The target was a DUF192 domain-containing protein from Sphingomicrobium.

Target sequence: MVSHLAFALALLVQDAPTYLGGDQRWAAFRTNDGRCEARGRAWRVLPDSQQERQPMMRFIFEAGENPYVHINMRRLLPTQARVMLVIDDVPFVLEGTGRNAYSGDAQAIDIMEALRSATKMRVTARDRTGTRFTDYYPLGGVPAAIDAAAAGCAD

Starting minibinder sequence: MMTNEELIEEAKELARKVLLKLDDDLSESELEKMVENMVDMGIDMLGEDNLDKVVEVFRKMEAD

The predicted pose of the binder on its target:
Amino acid sequence: MVSHLAFALALLVQDAPTYLGGDQRWAAFRTNDGRCEARGRAWRVLPDSQQERQPMMRFIFEAGENPYVHINMRRLLPTQARVMLVIDDVPFVLEGTGRNAYSGDAQAIDIMEALRSATKMRVTARDRTGTRFTDYYPLGGVPAAIDAAAAGCAD
Amino acid sequence: MMTNEELIEEAKELARKVLLKLDDDLSESELEKMVENMVDMGIDMLGEDNLDKVVEVFRKMEAD
């Protein structure tokens, strides 16, 4: 009895990410699969019942790998869509499909550099009907969260 | 046989088309700054000696 209950409780806890730090609207975590992430939500926050559609950005680090950016999109994209990330007046064109957009190979390094002095950031794409949509992101705390995530998975 | 100046102008024109397809609500001032920054990034990534490759990348983007 007691050992089965203790075993079940251990399984429920083992997948929780470890908090690495945060500032304002950005936070860093280490996931159980060996990655570290800086996570930020767009200004538009959806109800809990719709969290699969919550526009959210992650900067992802893993030892021995190049960092990359993932964006969860508020609307479904067509297959092989283009997603425009604009930091101040610097555009980055990402590849997207479904609810996902990803940076290309070294693109995340340039994106993180642009964020160091940035005052505004938005993500723009067209949904499956061809209608443009945009989500704006807060920048407060983004450099600190990126640094915490990078340090968390540095070798 | 395009000169470097002609290649840069072609890259700018292609970048403009790509950006307007993604966001047709850009002001002219905003668009011109974004075009300059996009071309500058392409040159920084691929090298000043590879302007023909910068143009080729932007043509693929514009064609999609």
């Amino acid at each position: 009895m007691v050992s089965h209950l203790a075993f079940a409780l251990a399984l429920l806890v083992q997948d929780a990410p470890t908090y690495l730090g945060g500032d304002q609207r950005w936070a860093a975590f280490r996931t159980n699969d060996g990655r570290c992430e800086a996570r930020g939500r767009a200004w538009r926050v959806l109800p809990d019942s719709q969290q699969e559609r919550q526009p959210m950005m992650r900067f992802i680090f893993e030892a021995g790998e190049n960092p990359y950016v993932h964006i969860n999109m508020r609307r479904l994209l067509p297959t092989q869509a283009r997603v425009m990330l604009v930091i101040d007046d610097v555009p980055f064109v990402l590849e997207g499909t479904g609810r996902n957009a990803y940076s290309g190979d070294a693109q995340a390094i340039d994106i993180m550099e642009a964020l160091r002095s940035a005052t505004k950031m938005r993500v723009t794409a067209r949904d499956r009907t061809g209608t443009r949509f945009t989500d704006y992101y807060p920048l407060g705390g983004v450099p600190a969260a990126i640094d915490a995530a990078a340090a968390g998975c540095a070798d | 046989m395009m000169t470097n100046e002609e290649l840069i102008e072609e890259a700018k024109e292609l970048a403009r088309k790509v950006l307007l397809k993604l966001d047709d609500d850009l002001s002219e001032s905003e668009l011109e700054k974004m075009v300059e920054n996009m071309v500058d990034m392409g040159i920084d990534m691929l090298g000043e000696d590879n302007l023909d490759k910068v143009v080729e990348v932007f043509r693929k983007m514009e064609a999609d």

Every structure and every effect on binding described here was computed, not measured in an experiment.

## Candidate 1: position 61

With isoleucine in place of Met61, in the binder's third helix, the complex was predicted to be less stable than with the template, meaning the best design so far (here, the starting sequence). Met61 had rested against the target's Val93 and made a backbone hydrogen bond to its Arg82. Isoleucine only grazed both, and a new contact between binder Asp64 and Arg82 apparently did not compensate.

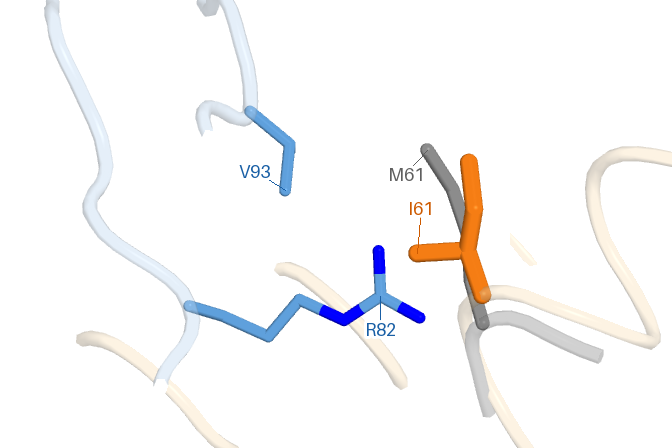
Isoleucine in place of Met61 near target Arg82 and Val93, with the old side chain gray, the new one orange and target residues blue. Here and below, any dashes link polar atoms that lie close in one sampled model; some don't hold up in repeat predictions, and the text doesn't count them.

## Candidate 2: position 34

In silico, the variant with glutamine in place of Met34 fell far below the template in affinity. From the second helix, methionine had nestled among the target's Met84, Val86, Asp89 and Pro91. The variant could not be placed reliably on the target, suggesting that this largely nonpolar patch suited a polar amide poorly.

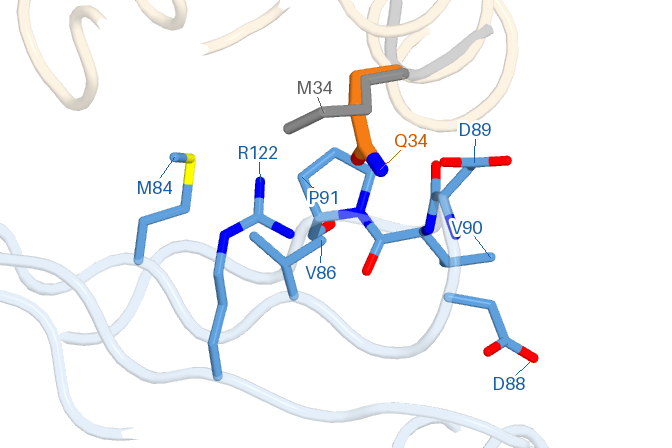
Glutamine in place of Met34, overlaid on the template's pose near target Met84, Val86, Asp89 and Pro91.

## Candidate 3: position 64

Isoleucine was entered in place of Asp64, the binder's last residue. Predicted affinity worsened. Aspartate had only brushed the target's Arg82, whereas isoleucine lay against it. Closer contact may have been worth less than a negative charge near that arginine.

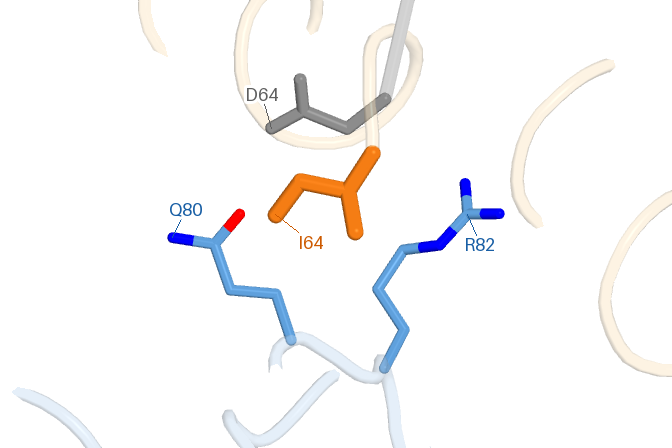
Isoleucine in place of Asp64, with target Gln80 and Arg82.

## Candidate 4: positions 30, 41 and 61

Our calculations indicated that histidine in place of Glu30, tyrosine in place of Met41 and tryptophan in place of Met61 strongly disfavored complex formation. Glu30 had formed a salt bridge with the target's Arg122, though close to the like charge of its Asp89, and Met41 had covered target Val90, Pro91 and Phe92. No dependable binding geometry emerged. The larger rings may have crowded the interface, but no single mutation could be blamed.

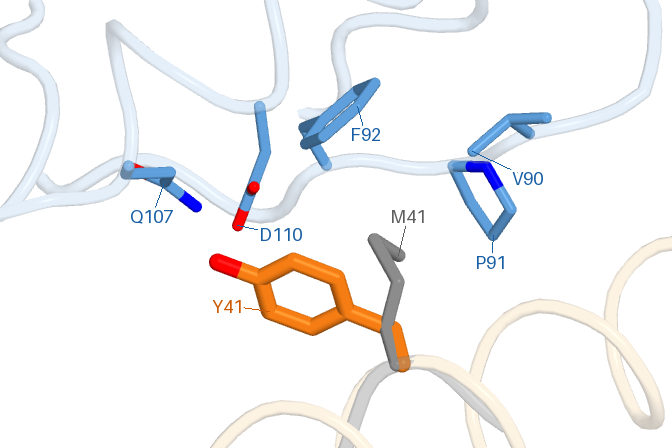
Tyrosine in place of Met41, overlaid on the template's pose near target Val90, Pro91 and Phe92.

## Candidate 5: position 23

Given tyrosine in place of Asp23, the complex was expected to be far less stable. This aspartate, in the loop after the first helix, had made salt bridges with the target's Arg122 and Arg132. A neutral, bulky ring cannot pair charges that way, which may explain why the variant's position on the target was uncertain.

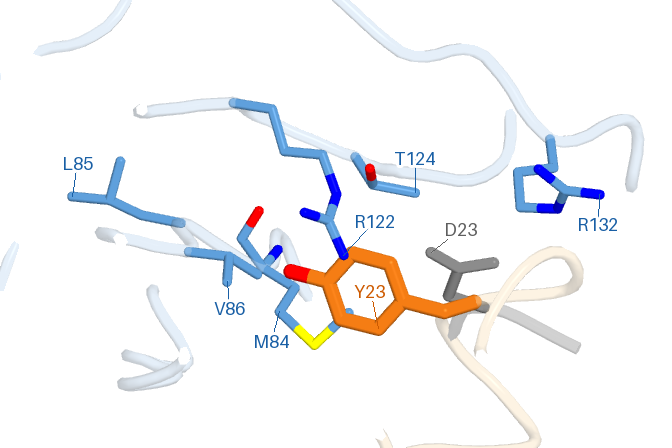
Tyrosine in place of Asp23, overlaid on the template's pose near target Arg122 and Arg132.

## Candidate 6: position 37

With valine in place of Asn37, in the second helix, modelled affinity declined sharply. Asparagine had hydrogen-bonded to the backbone of the target's Asp89 and leaned on its Val90. Valine's side chain cannot form hydrogen bonds, a plausible reason that no trustworthy arrangement of the complex was found.

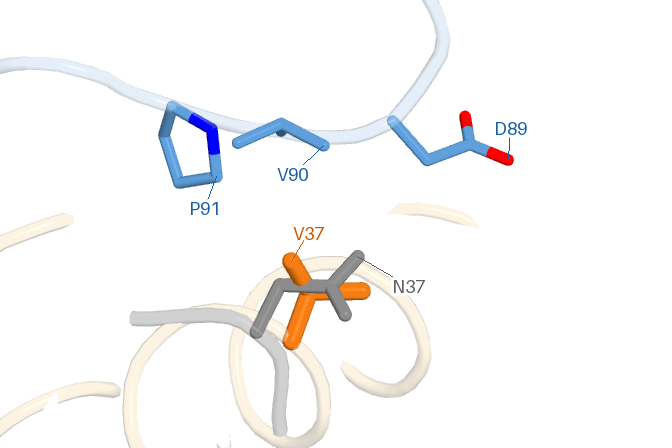
Valine in place of Asn37, with target Asp89, Val90 and Pro91.

## Candidate 7: positions 25, 38 and 64

This candidate carried glutamate in place of Asp25, glutamate in place of Met38 and tyrosine in place of Asp64. Predicted affinity worsened greatly. The original residues had made only glancing contacts: Asp25 with target Arg132, Met38 with target Pro91 and Val93, and Asp64 with target Arg82. These hardly explained why the variant lacked a reliable fit, although a charge at position 38, beside nonpolar residues, may have been costly.

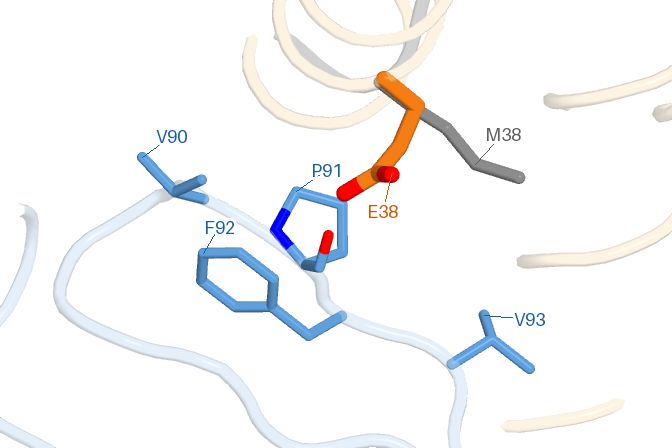
Glutamate in place of Met38, overlaid on the template's pose near target Pro91 and Val93.

## Candidate 8: positions 22, 33 and 34

Calculations indicated that histidine in place of Leu22, serine in place of Lys33 and glutamate in place of Met34 heavily disfavored binding. Leu22, in the first helix, had sat against the target's Arg82, Met84 and Val93, and Lys33 against its Asp89. The bound arrangement became uncertain, perhaps because two hydrophobic side chains around target Met84 had turned polar at once.

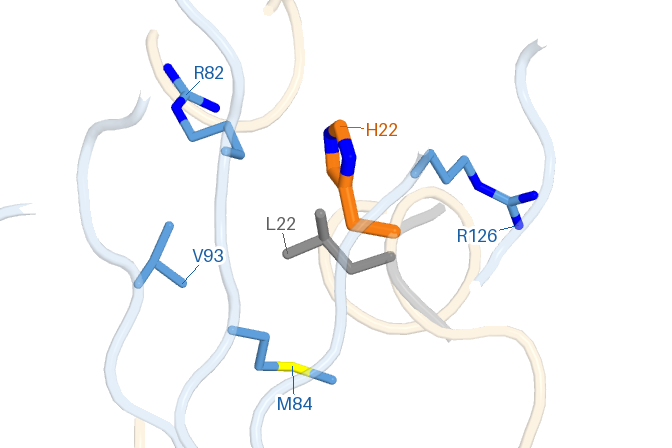
Histidine in place of Leu22, overlaid on the template's pose near target Arg82, Met84 and Val93.

## Candidate 9: position 24

Once the binder acquired glycine in place of Asp24, the complex was predicted to be less stable. The loop aspartate had formed salt bridges with the target's Arg126 and Arg132. Glycine scarcely reached either, so the lost charge pairing was the likely cost.

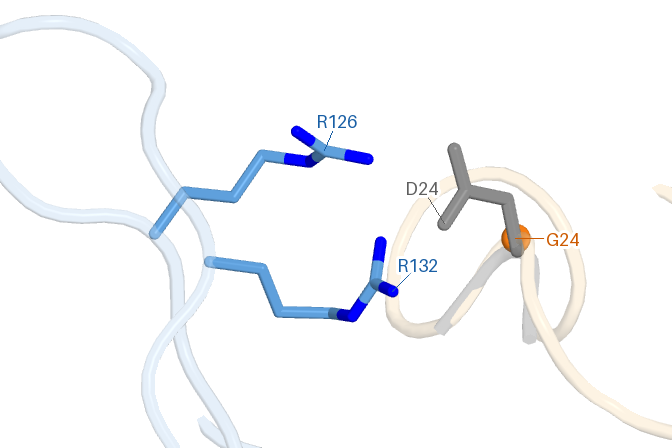
Glycine in place of Asp24, with target Arg126 and Arg132.

## Candidate 10: position 45

In silico, glutamine in place of Met45 improved affinity over the template. Methionine, late in the second helix, had merely skimmed the target's Asp110, while glutamine hydrogen-bonded to it. An amide probably suited this acidic neighbor better, even though binder Met61 lost contact with target Val93. This candidate became the template.

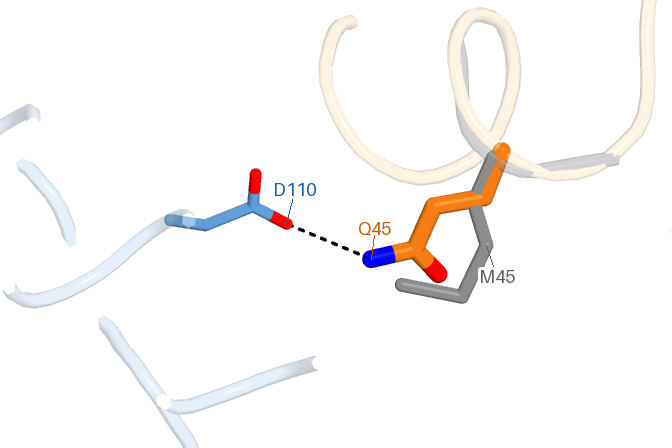
Glutamine in place of Met45, with target Asp110.

## Candidate 11: position 33

Glutamate was entered in place of Lys33, in the second helix. Computed affinity worsened greatly. Lysine had lain along the target's Asp89, but glutamate hardly met it, consistent with repulsion between two carboxylates.

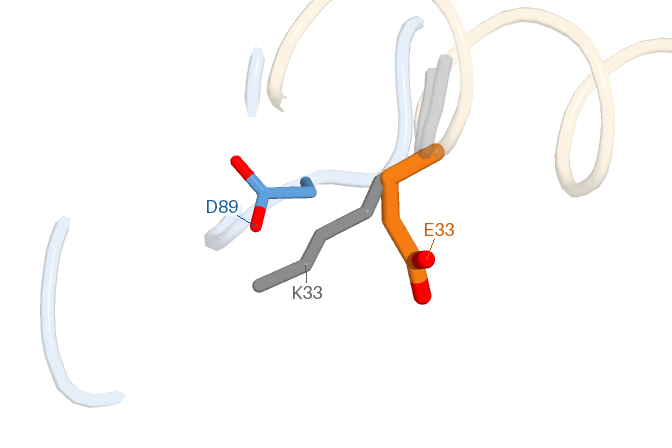
Glutamate in place of Lys33, with target Asp89.

## Candidate 12: positions 22, 33 and 52

Our calculations indicated that histidine in place of Leu22, serine in place of Lys33 and glutamate in place of Asp52 strongly disfavored the complex. No convincing placement was obtained. Asp52, in the third helix, had made no lasting target contact, so suspicion fell on losing leucine's fit against target Arg82, Met84 and Val93, or lysine's against target Asp89.

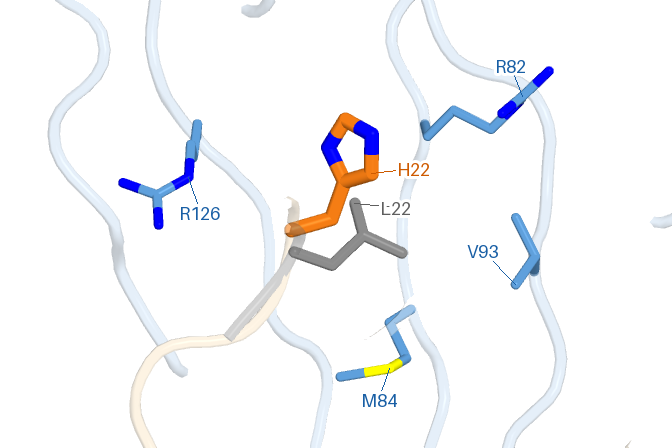
Histidine in place of Leu22, superimposed on the template's pose beside target Arg82, Met84 and Val93.

## Candidate 13: position 23

With tyrosine in place of Asp23, now alongside Gln45, the complex was again predicted to be far less stable. In this template, aspartate had touched the target's Thr124 and formed a salt bridge with its Arg132. The variant's binding geometry was once more unresolved, reinforcing the case for a small acidic residue here.

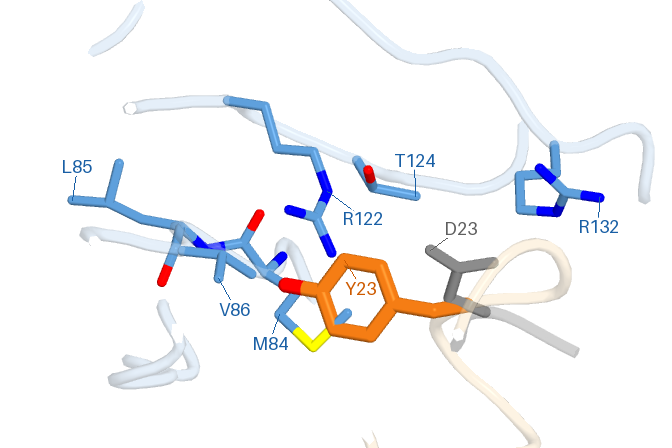
Tyrosine in place of Asp23, superimposed on the template's pose beside target Thr124 and Arg132.

## Candidate 14: position 44

The variant with lysine in place of Asp44 surpassed the template in modelled affinity. Aspartate had made no persistent target contact from the second helix, whereas lysine formed a salt bridge with the target's Asp110, probably helped by both its length and its charge. Binder Met41 traded contact with target Val90 for Asp110, and binder Met61 lost its backbone hydrogen bond to target Arg82. Lys44 joined Gln45 in the template.

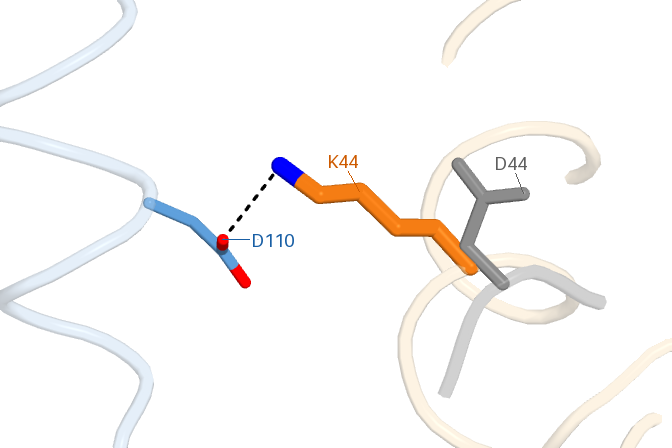
Lysine in place of Asp44, with target Asp110.

## Candidate 15: positions 40, 41 and 61

This candidate carried lysine in place of Asp40, valine in place of Met41 and isoleucine in place of Met61. Predicted affinity improved, and all three mutations entered the template. Position 40 had no consistent target contact before or after. Val41 kept the contact with target Phe92 but not Asp110, and Ile61 rested on target Arg82 as methionine had. Elsewhere, binder Asn37 gained contact with target Asp89, binder Asp23 left target Thr124, and binder Gln45 lost its hydrogen bond to Asp110.

These contacts did not readily explain the gain, and no mutation could be credited alone. Ile61 had been unfavorable in candidate 1, so its cost was either outweighed or dependent on its surroundings.

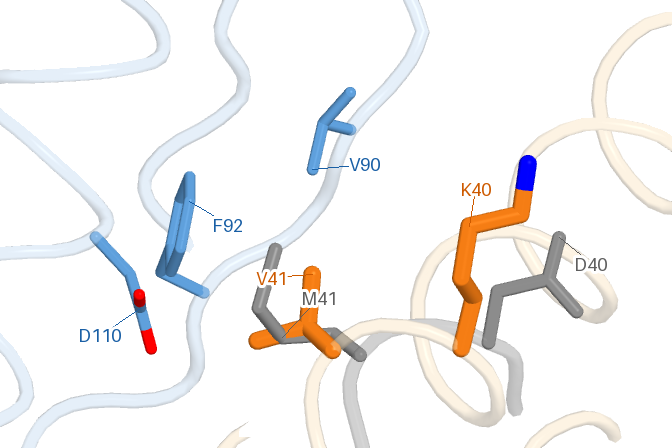
Valine in place of Met41 and lysine in place of Asp40, with target Val90, Phe92 and Asp110.

## Candidate 16: positions 22, 34 and 37

By our calculations, valine in place of Leu22, serine in place of Met34 and glutamate in place of Asn37 strongly disfavored binding. The binder could not be positioned with any certainty. Shorter side chains at 22 and 34 probably left the surface around target Met84 poorly covered, while glutamate replaced a hydrogen-bond donor with a negative charge beside target Asp89. Any of these could have contributed.

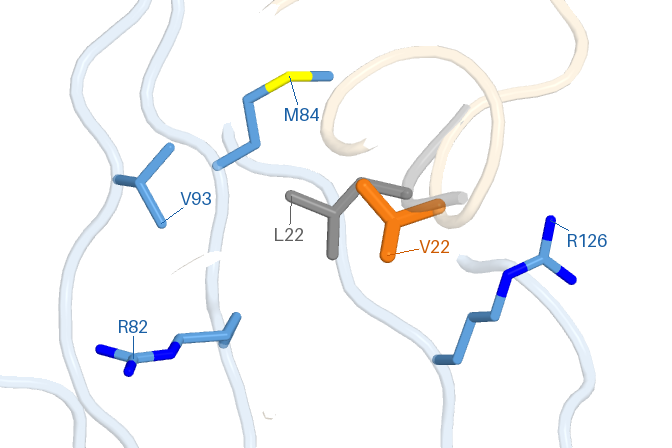
Valine in place of Leu22, overlaid on the template's pose near target Arg82, Met84 and Val93.

## Candidate 17: position 33

Given arginine in place of Lys33, the complex was expected to be about as stable as before. Arginine kept the contact with target Asp89 and added a salt bridge, while binder Asn37 stopped leaning on that residue. The new charge pair brought no evident net benefit, and the template kept lysine.

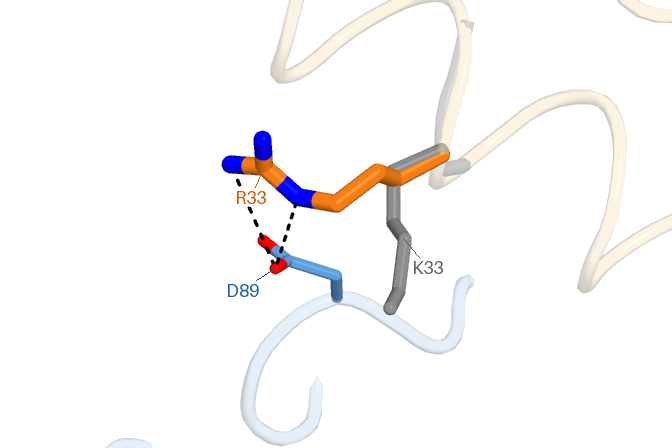
Arginine in place of Lys33, with target Asp89.

## Candidate 18: position 33

In silico, serine in place of Lys33 left affinity on par with the template, which stayed unchanged. Serine still touched target Asp89 and hydrogen-bonded to it, so a positive charge seemed unnecessary. This tolerance pointed to His22 as the likelier problem in candidate 12, although the template had since changed.

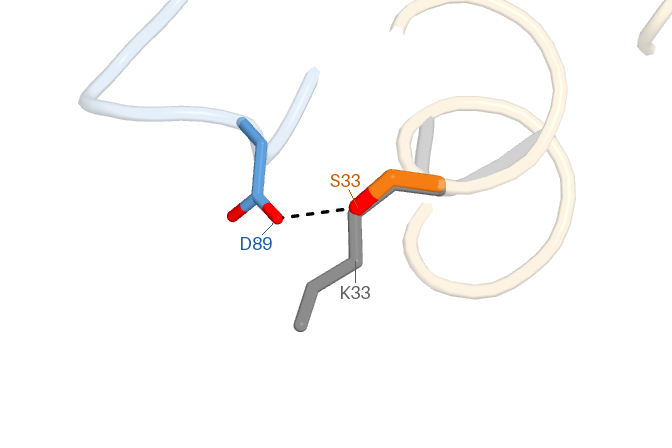
Serine in place of Lys33, with target Asp89.

## Candidate 19: positions 22, 38 and 64

Tyrosine was entered in place of Leu22, leucine in place of Met38 and tryptophan in place of Asp64. Predicted affinity worsened greatly. Tyr22 retained target Met84 but exchanged Arg82 and Val93 for Thr124 and Ala125. Leu38 met target Pro91 as methionine had, while Trp64 lay against target Gln80 and Ala81, giving up aspartate's salt bridge with Arg82.

In the binder's loop, Asp23 switched from target Arg132 to Arg122, and Asp24 lost its bridge to target Arg126. New contacts from binder Leu19 to target Met84 and binder Asn37 to target Asp89 apparently did not compensate. The ring at 22 may have disturbed the loop, but its effect was not isolated.

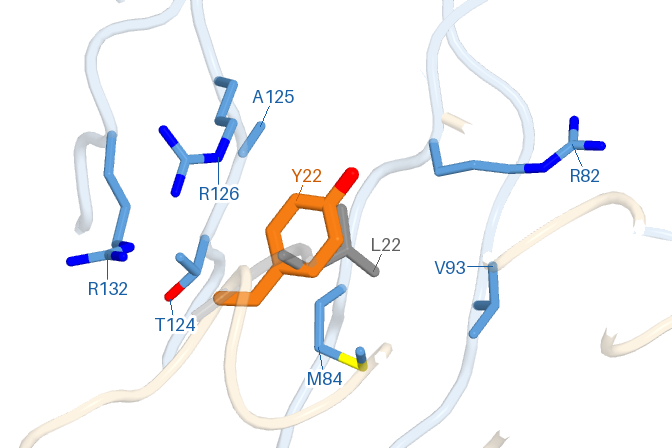
Tyrosine in place of Leu22, with target Arg82, Met84, Val93, Thr124 and Ala125.

## The final design and the target's preferences

Candidate 15 was the best overall, with predicted binding far better than the start. It carried the mutations to Lys40, Val41, Lys44, Gln45 and Ile61.

Final sequence: MMTNEELIEEAKELARKVLLKLDDDLSESELEKMVENMVKVGIKQLGEDNLDKVVEVFRKIEAD

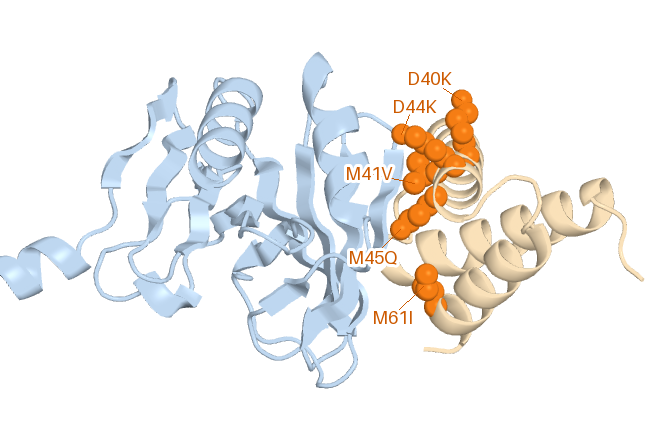
The final complex, with the target pale blue, the binder pale orange and side chains that differ from the start as orange spheres.

The predictions favored a hydrophobic center, with binder Leu19, Leu22, Met34, Met38 and Val41 covering the target's strand residues Met84, Val86, Pro91, Phe92 and Val93. The evidence was clearest for methionine at 34, since Leu22 was replaced only alongside other mutations. Beside this center, they favored asparagine at 37, hydrogen-bonded to the backbone of target Asp89.

Around the edges, they favored complementary charges: binder Asp23 and Asp24 facing the target's Arg126 and Arg132 patch, binder Asp64 near target Arg82, and binder Lys44 bridging to target Asp110 and Glu113. Glutamine was preferred to methionine at 45, and in the final model it hydrogen-bonded to the backbone of target Asp105. Binder position 33 accepted lysine, arginine or serine.

The predictions argued against polar residues at binder position 34, glutamate at 33, valine at 37 and removal of the aspartates at 23, 24 or 64. With less certainty, they also argued against replacing Leu22 or putting a negative charge at 38.